Binder edits against a bacterial PIN domain nuclease

The target is a bacterial PIN domain nuclease, possibly one domain of a larger protein, and the binder is a 94-residue minibinder.

Target sequence: MIYLTDTNVLLGAVYRADARYSSVQVAVHKLWASGHELQTTFQNFAEFWNVSTRPANRNGFGNTSAQTDTSLRYIESLFPLLPDSPDVYPVWRQLVAKYKVLGVQVHDARLVAAMIAHNVKHILTFNVTDFQRYTDEGIEVVNPATV

Starting binder: MSAAERRFEDLFVPADREPTEADVRAVVDALARQDDFREEPNFLGYAIGKYGAKYILLGYTDGLDQLKDVARRYLAANPDGPLKSMVENVLRPR

Predicted starting complex, target first:
């Protein structure tokens, strides 16, 4: 199976100081040992860089660009990038209208559109509530803590 | 715990600390001694990819060429095997 891996899991996969580190290590161990692939998107890598370099007093990790480059190379080696697809935009456009998506929720809808375009059924994320309404689209929302 | 998981348990350094270069080298040596990479492709692919990524994160070099040879042997034995992309990344330039 292929899992789309959300940014909060990527952060917990590399940063030992992240409170989610232990939960992510257990979850990815079980999924990888079962032969599942954990993939992600350009959007998630961009968000990873943003949070990694943001100051600690603004919910970031305060890392330098060089530290973040090393961490992202590590993440890239473990979480292959889903390729761009021209199908993402039309799917996203339908989702935002169907679910009356507001504000920053557009970004979660874009991830779901990428899943649909690539026939990826599972998303690994701590933000279970934010994705729950999309289960009607045939996706399964998996909390790392429950793996 | 699967029987495969028990056999390779020593390949997984506990998450409470970063592995040392000696820890990583010991895992690579164990992987290099595997005779048949088709026996446990899930665990072998996972171990190869995970420890390959540790060389990137931690800047280690000891044993990396040997791990690349292990990755080539794994991919040759498992051309459509699990975790293919993750193992292929071990062979990329750093």
């Amino acid at each position: 199976m292929i899992y789309l891996t959300d940014t909060n899991v990527l952060l917990g996969a590399v940063y030992r100081a992240d409170a989610r580190y232990s939960s992510v290590q257990v979850a990815v161990h079980k999924l990888w040992a079962s032969g599942h692939e954990l993939q992600t998107t350009f959007q998630n890598f961009a968000e990873f860089w943003n949070v990694s370099t943001r100051p600690a007093n603004r919910n970031g990790f305060g890392n330098t660009s060089a530290q973040t480059d090393t961490s992202l190379r590590y993440i890239e080696s473990l979480f292959p990038l889903l390729p761009d697809s021209p199908d993402v935009y039309p799917v996203w456009r339908q989702l935002v209208a169907k679910y009356k998506v507001l504000g920053v929720q557009v970004h979660d809808a874009r991830l779901v559109a990428a899943m649909i375009a690539h026939n990826v059924k599972h998303i690994l994320t701590f933000n279970v509530t934010d994705f729950q309404r999309y289960t009607d689209e045939g996706i399964e929302v998996v909390n790392p803590a429950t793996v | 715990m699967s029987a495969a998981e028990r056999r390779f348990e020593d390949l997984f350094v506990p998450a409470d600390r970063e592995p040392t270069e000696a820890d990583v080298r010991a895992v690579v040596d164990a992987l290099a001694r595997q005779d048949d990479f088709r026996e446990e492709p899930n665990f072998l692919g996972y171990a190869i990819g995970k420890y390959g990524a540790k060389y990137i994160l931690l800047g280690y070099t000891d044993g990396l060429d040997q791990l690349k040879d292990v990755a080539r042997r794994y991919l040759a034995a498992n051309p459509d095997g699990p975790l293919k992309s993750m193992v292929e990344n071990v062979l990329r330039p750093r």

The target's site is mostly helical. One stretch presents Q25, H29, W32 and A33, with R16 before it and G35 and E37 after it; another presents R73, Y74, S77 and L78. All structures and binding outcomes here are computed, and none has been measured. Each candidate edits the binder and is compared with the working design, the best so far.

1. The L57→T variant is predicted to bind far less tightly than the starting binder. L57, on the binder's third helix, rests against the target's Y74. With threonine there is no reliable pose to inspect, but a short, polar, β-branched side chain probably covers that ring poorly and suits the helix less.

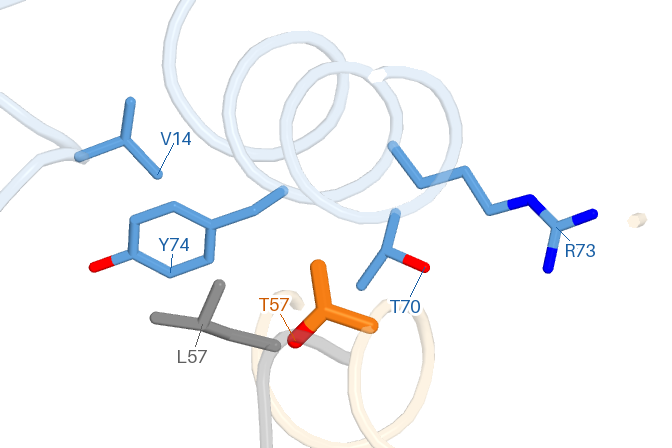
L57→T near the target's V14, T70, R73 and Y74, with the old side chain gray, the new one orange and target residues blue. Throughout, dashed lines are the polar contacts of just the one model drawn; a bond that most other predictions lack is treated as absent in the text.

2. In this model, L57→F appears to leave the binder worse at binding. Phenylalanine keeps the target's Y74 and reaches its T70, and new hydrogen bonds form elsewhere. However, binder I56 loses the target's R73 and binder L83 loses its W32, so the larger ring may disturb the wider fit.

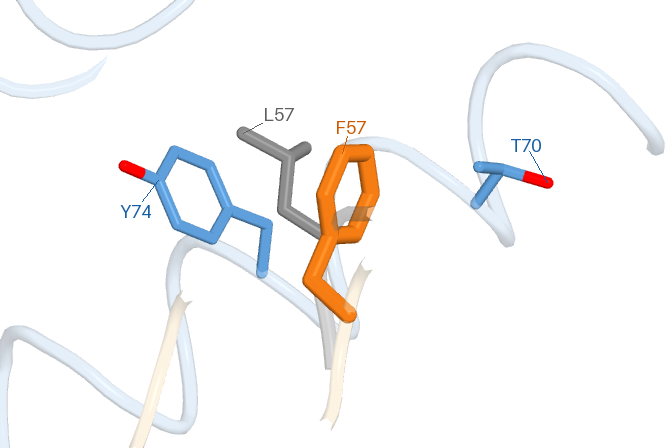
L57→F beside the target's T70 and Y74, with the old binder laid onto the new pose.

3. For binding, N42→F/I56→E is predicted to be strongly detrimental, and the pose becomes uncertain. Both sit on the third helix, where N42 hydrogen-bonds to the backbone of the target's S34 and I56 lies against its R73 and Y74. Phenylalanine cannot make that bond, and glutamate puts charge into a greasy contact; either could be responsible.

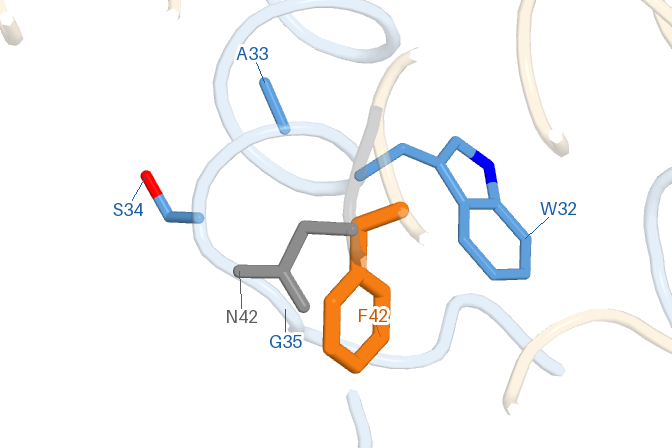
N42→F near the target's W32, A33, S34 and G35.

4. With R17→T/P82→K, the complex is expected to be much less stable, and the model cannot place the binder reliably. Both are loop residues: R17 makes a backbone hydrogen bond with the target's R16, while P82 grazes its G35. Altered loop shapes are plausible, but these contacts do not explain so large a loss.

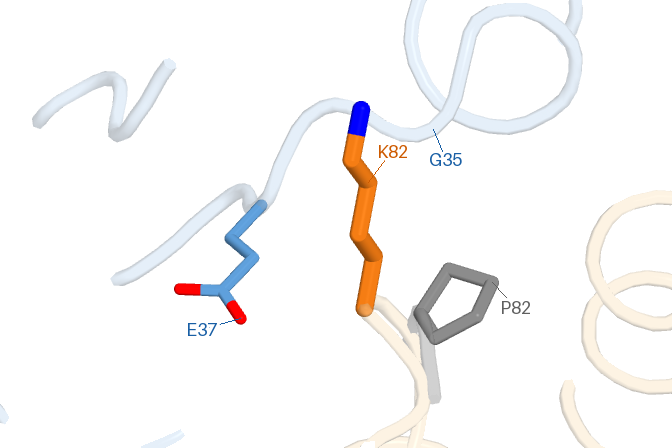
P82→K near the target's G35 and E37.

5. The L57→N/L83→M variant is predicted to bind far less tightly, with no dependable pose. Polar asparagine replaces the leucine on the target's Y74, and flexible methionine replaces a loop leucine on its W32 and G35. Given the threonine result, I suspect position 57, though the pair cannot be separated.

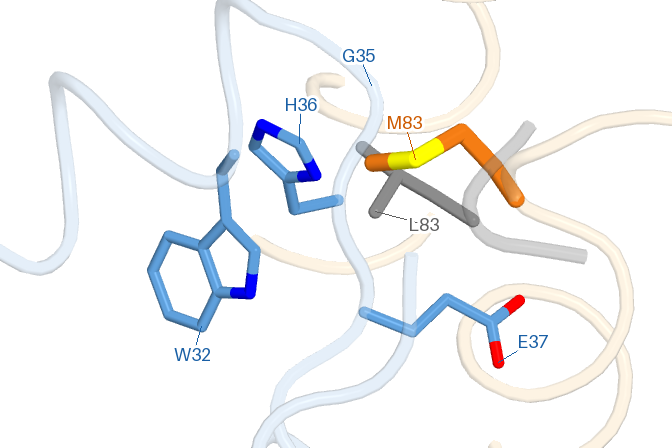
L83→M near the target's W32, G35, H36 and E37.

6. In this model, V28→A/K54→L appears to improve binding, and it becomes the working design. Position 28, on the second helix, makes no lasting target contact either way. K54, on the third, sits near the target's like-charged R16, whereas leucine brushes its Y74. Relief of repulsion may explain the gain, though neither edit is tested alone. It comes despite binder E18 losing its salt bridge to the target's R16.

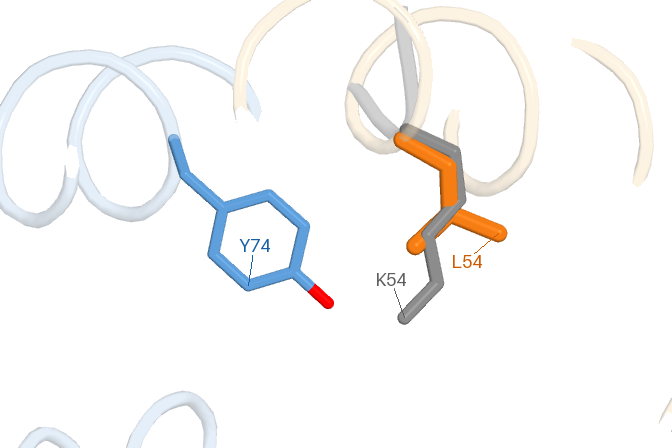
K54→L beside the target's Y74.

7. For binding, R17→H/K50→E is predicted to be about neutral, and it is not kept. Histidine preserves the backbone bond to the target's R16. On the third helix, K50 hydrogen-bonds to the target's Q25; glutamate instead bonds to its H29 and lies against H29 and W32. Binder Y46 loses its own bond to that histidine, so the changes may cancel.

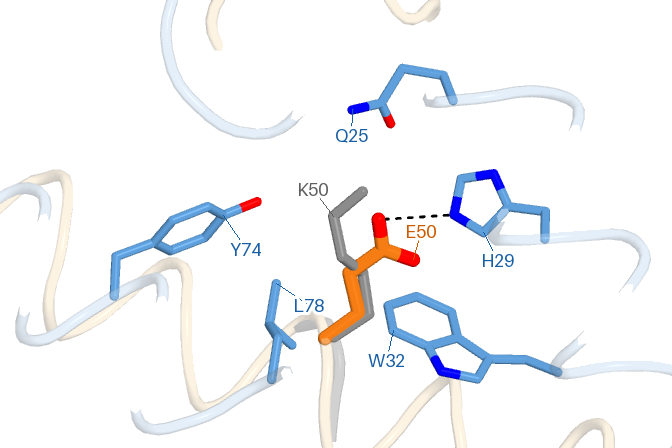
K50→E near the target's Q25, H29 and W32.

8. If the binder acquires L57→V, the complex is expected to be much less stable. In the working design, leucine spans the target's V14 and Y74. Valine touches only Y74, and neighbouring binder I56 loses the target's R73. Being hydrophobic is apparently not enough: leucine's reach and helical preference probably matter too.

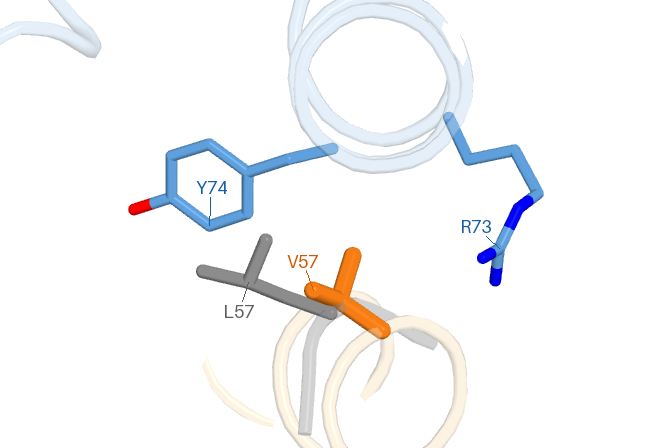
L57→V beside the target's R73 and Y74, with the old binder laid onto the new pose.

9. The F43→V/L57→K variant is predicted to bind less tightly than the working design. F43, on the third helix, only skims the target's H29 and A33, and valine makes no lasting contact. Lysine still lies on the target's Y74 but loses its V14. Its long stem may partly imitate leucine, at the cost of bringing charge to a nonpolar patch.

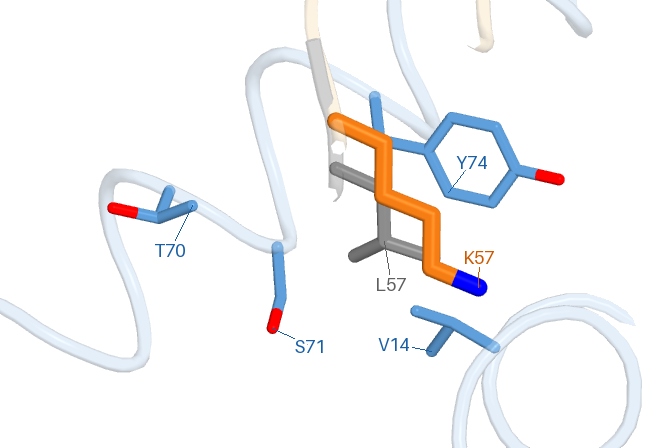
L57→K near the target's V14, T70, S71 and Y74.

10. In this model, F43→Y/Y46→N appears to make binding much worse, leaving no trustworthy pose. Y46, on the third helix, hydrogen-bonds to the target's H29 and covers H29, W32 and A33, a surface asparagine is too small to span. That seems a likelier cause than a hydroxyl added to the peripheral F43, but neither is isolated.

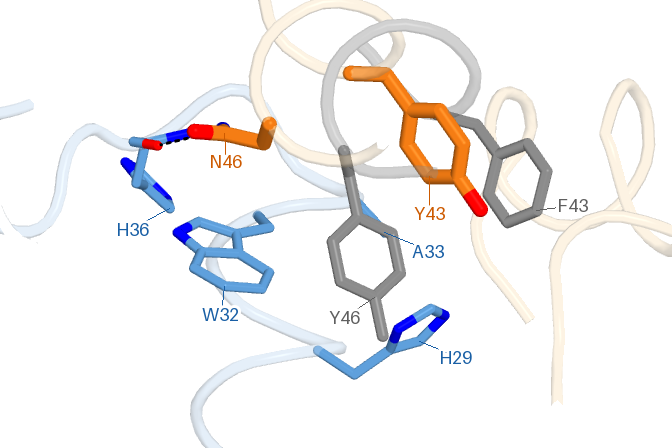
F43→Y/Y46→N near the target's H29, W32, A33 and H36.

11. For binding, A53→V/L57→K is predicted to be severely detrimental, again without a reliable pose. A53, a helical turn from L57, nestles against the target's Y74 and L78, where valine may be too bulky. The earlier lysine pair fares less badly, which suggests crowding at 53 without proving it.

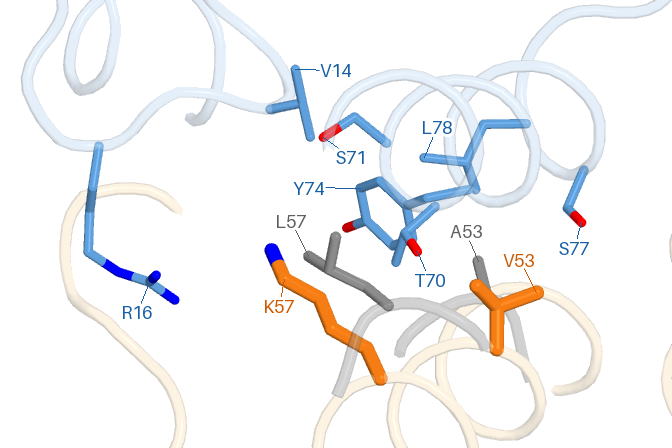
A53→V/L57→K near the target's V14, Y74, S77 and L78.

12. With E18→A, the complex is expected to be about as stable as before, and the edit is not kept. Glutamate and alanine alike only graze the target's R16, so this loop charge seems to contribute little in the working design.

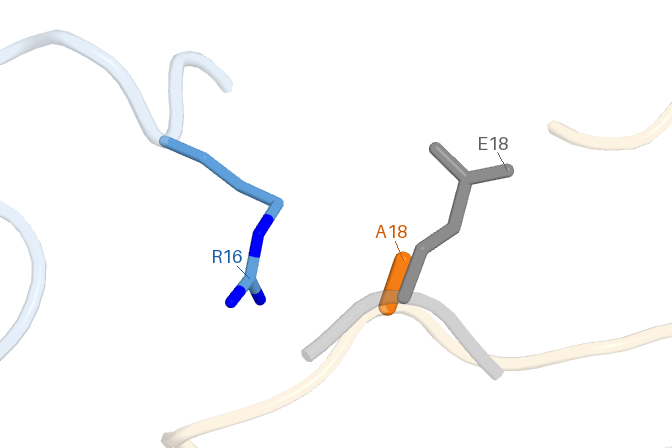
E18→A beside the target's R16.

13. The R94→Q variant is predicted to bind more tightly and becomes the working design. The C-terminal arginine has no lasting target contact, while glutamine lightly touches the target's R73. Removing a positive charge may ease that approach. Elsewhere, binder L83 gains contact with the target's E37, and binder K84 makes a backbone hydrogen bond with it.

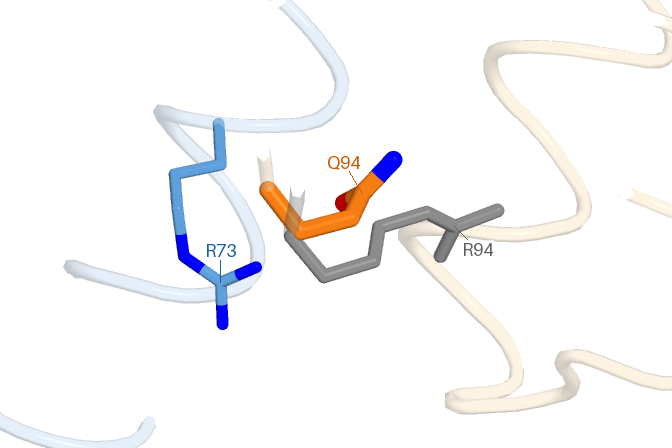
R94→Q beside the target's R73.

14. In this model, E18→Y/N42→H appears to weaken binding. E18, whose salt bridge to the target's R16 has returned in the working design, gives way to a tyrosine lying on the target's R16 and Y21. Histidine trades asparagine's bond to the target's S34 backbone for one to its H36 backbone, and meets its W32. The pose shifts, with binder Y46 losing the target's A33 and binder A53 losing its L78, probably costing more than the new contacts supply.

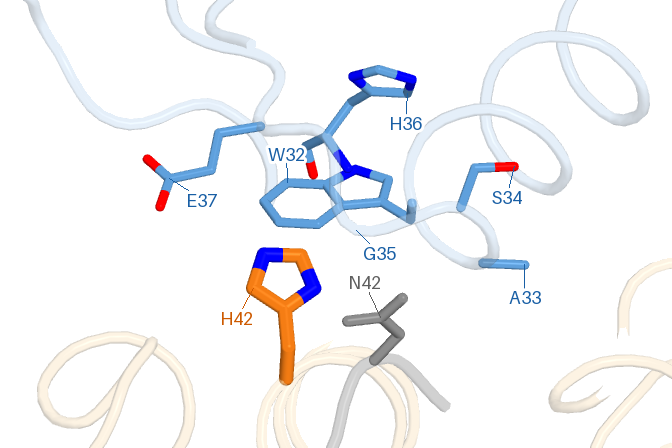
N42→H near the target's W32, S34, G35 and H36.

15. For binding, G81→S/P93→V is predicted to be beneficial, and it is kept. Neither loop position holds a target contact before or after. Binder P82 gains the target's E37, while a few contacts lapse, including binder N42's bond to the target's S34. The contacts do not explain the gain; a change in backbone flexibility might.

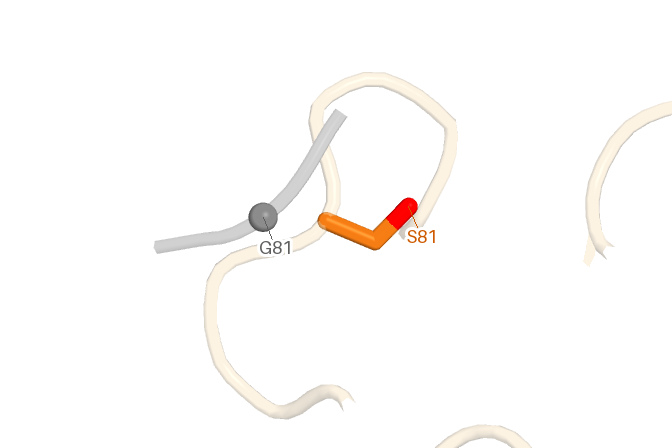
G81→S, with no target residue close enough to be drawn.

The best design carries V28→A/K54→L/G81→S/P93→V/R94→Q. It has a confidently modelled interface and is predicted to bind far better than the starting binder.

Final binder: MSAAERRFEDLFVPADREPTEADVRAVADALARQDDFREEPNFLGYAIGKYGALYILLGYTDGLDQLKDVARRYLAANPDSPLKSMVENVLRVQ

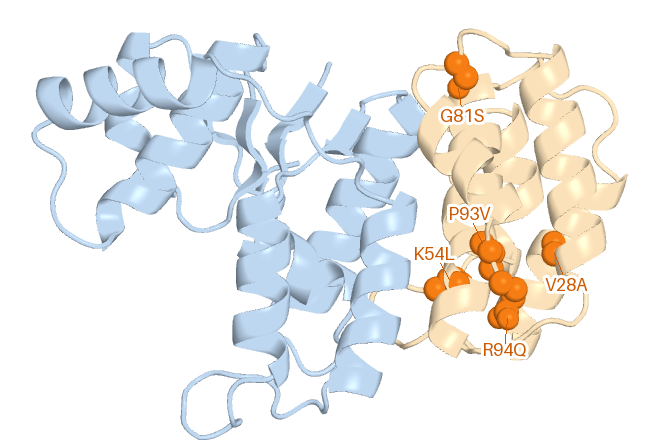
The final complex, with the target pale blue, the binder pale orange and side chains that differ from the start as orange spheres.

The predictions favor a binder whose third helix fits closely over the target's aromatic residues. The clearest preference is for leucine at binder position 57, against the target's V14 and Y74; every candidate with a shorter, bulkier, polar or charged replacement fares worse. With less certainty, since they are tested only in pairs, the predictions favor a small residue at 53 against the target's Y74 and L78, nonpolar ones at 54 and 56 around its Y74, tyrosine at 46 over its H29, W32 and A33, and asparagine at 42 beside its S34 and G35. Binder L83 and the unedited M86 add nonpolar cover on the target's W32.

At the rim, the predictions favor avoiding positive charge near the target's R16 and R73, while glutamate at binder position 18 looks optional, at least before R94→Q. They also favor preserving the central fit over adding contacts that displace it.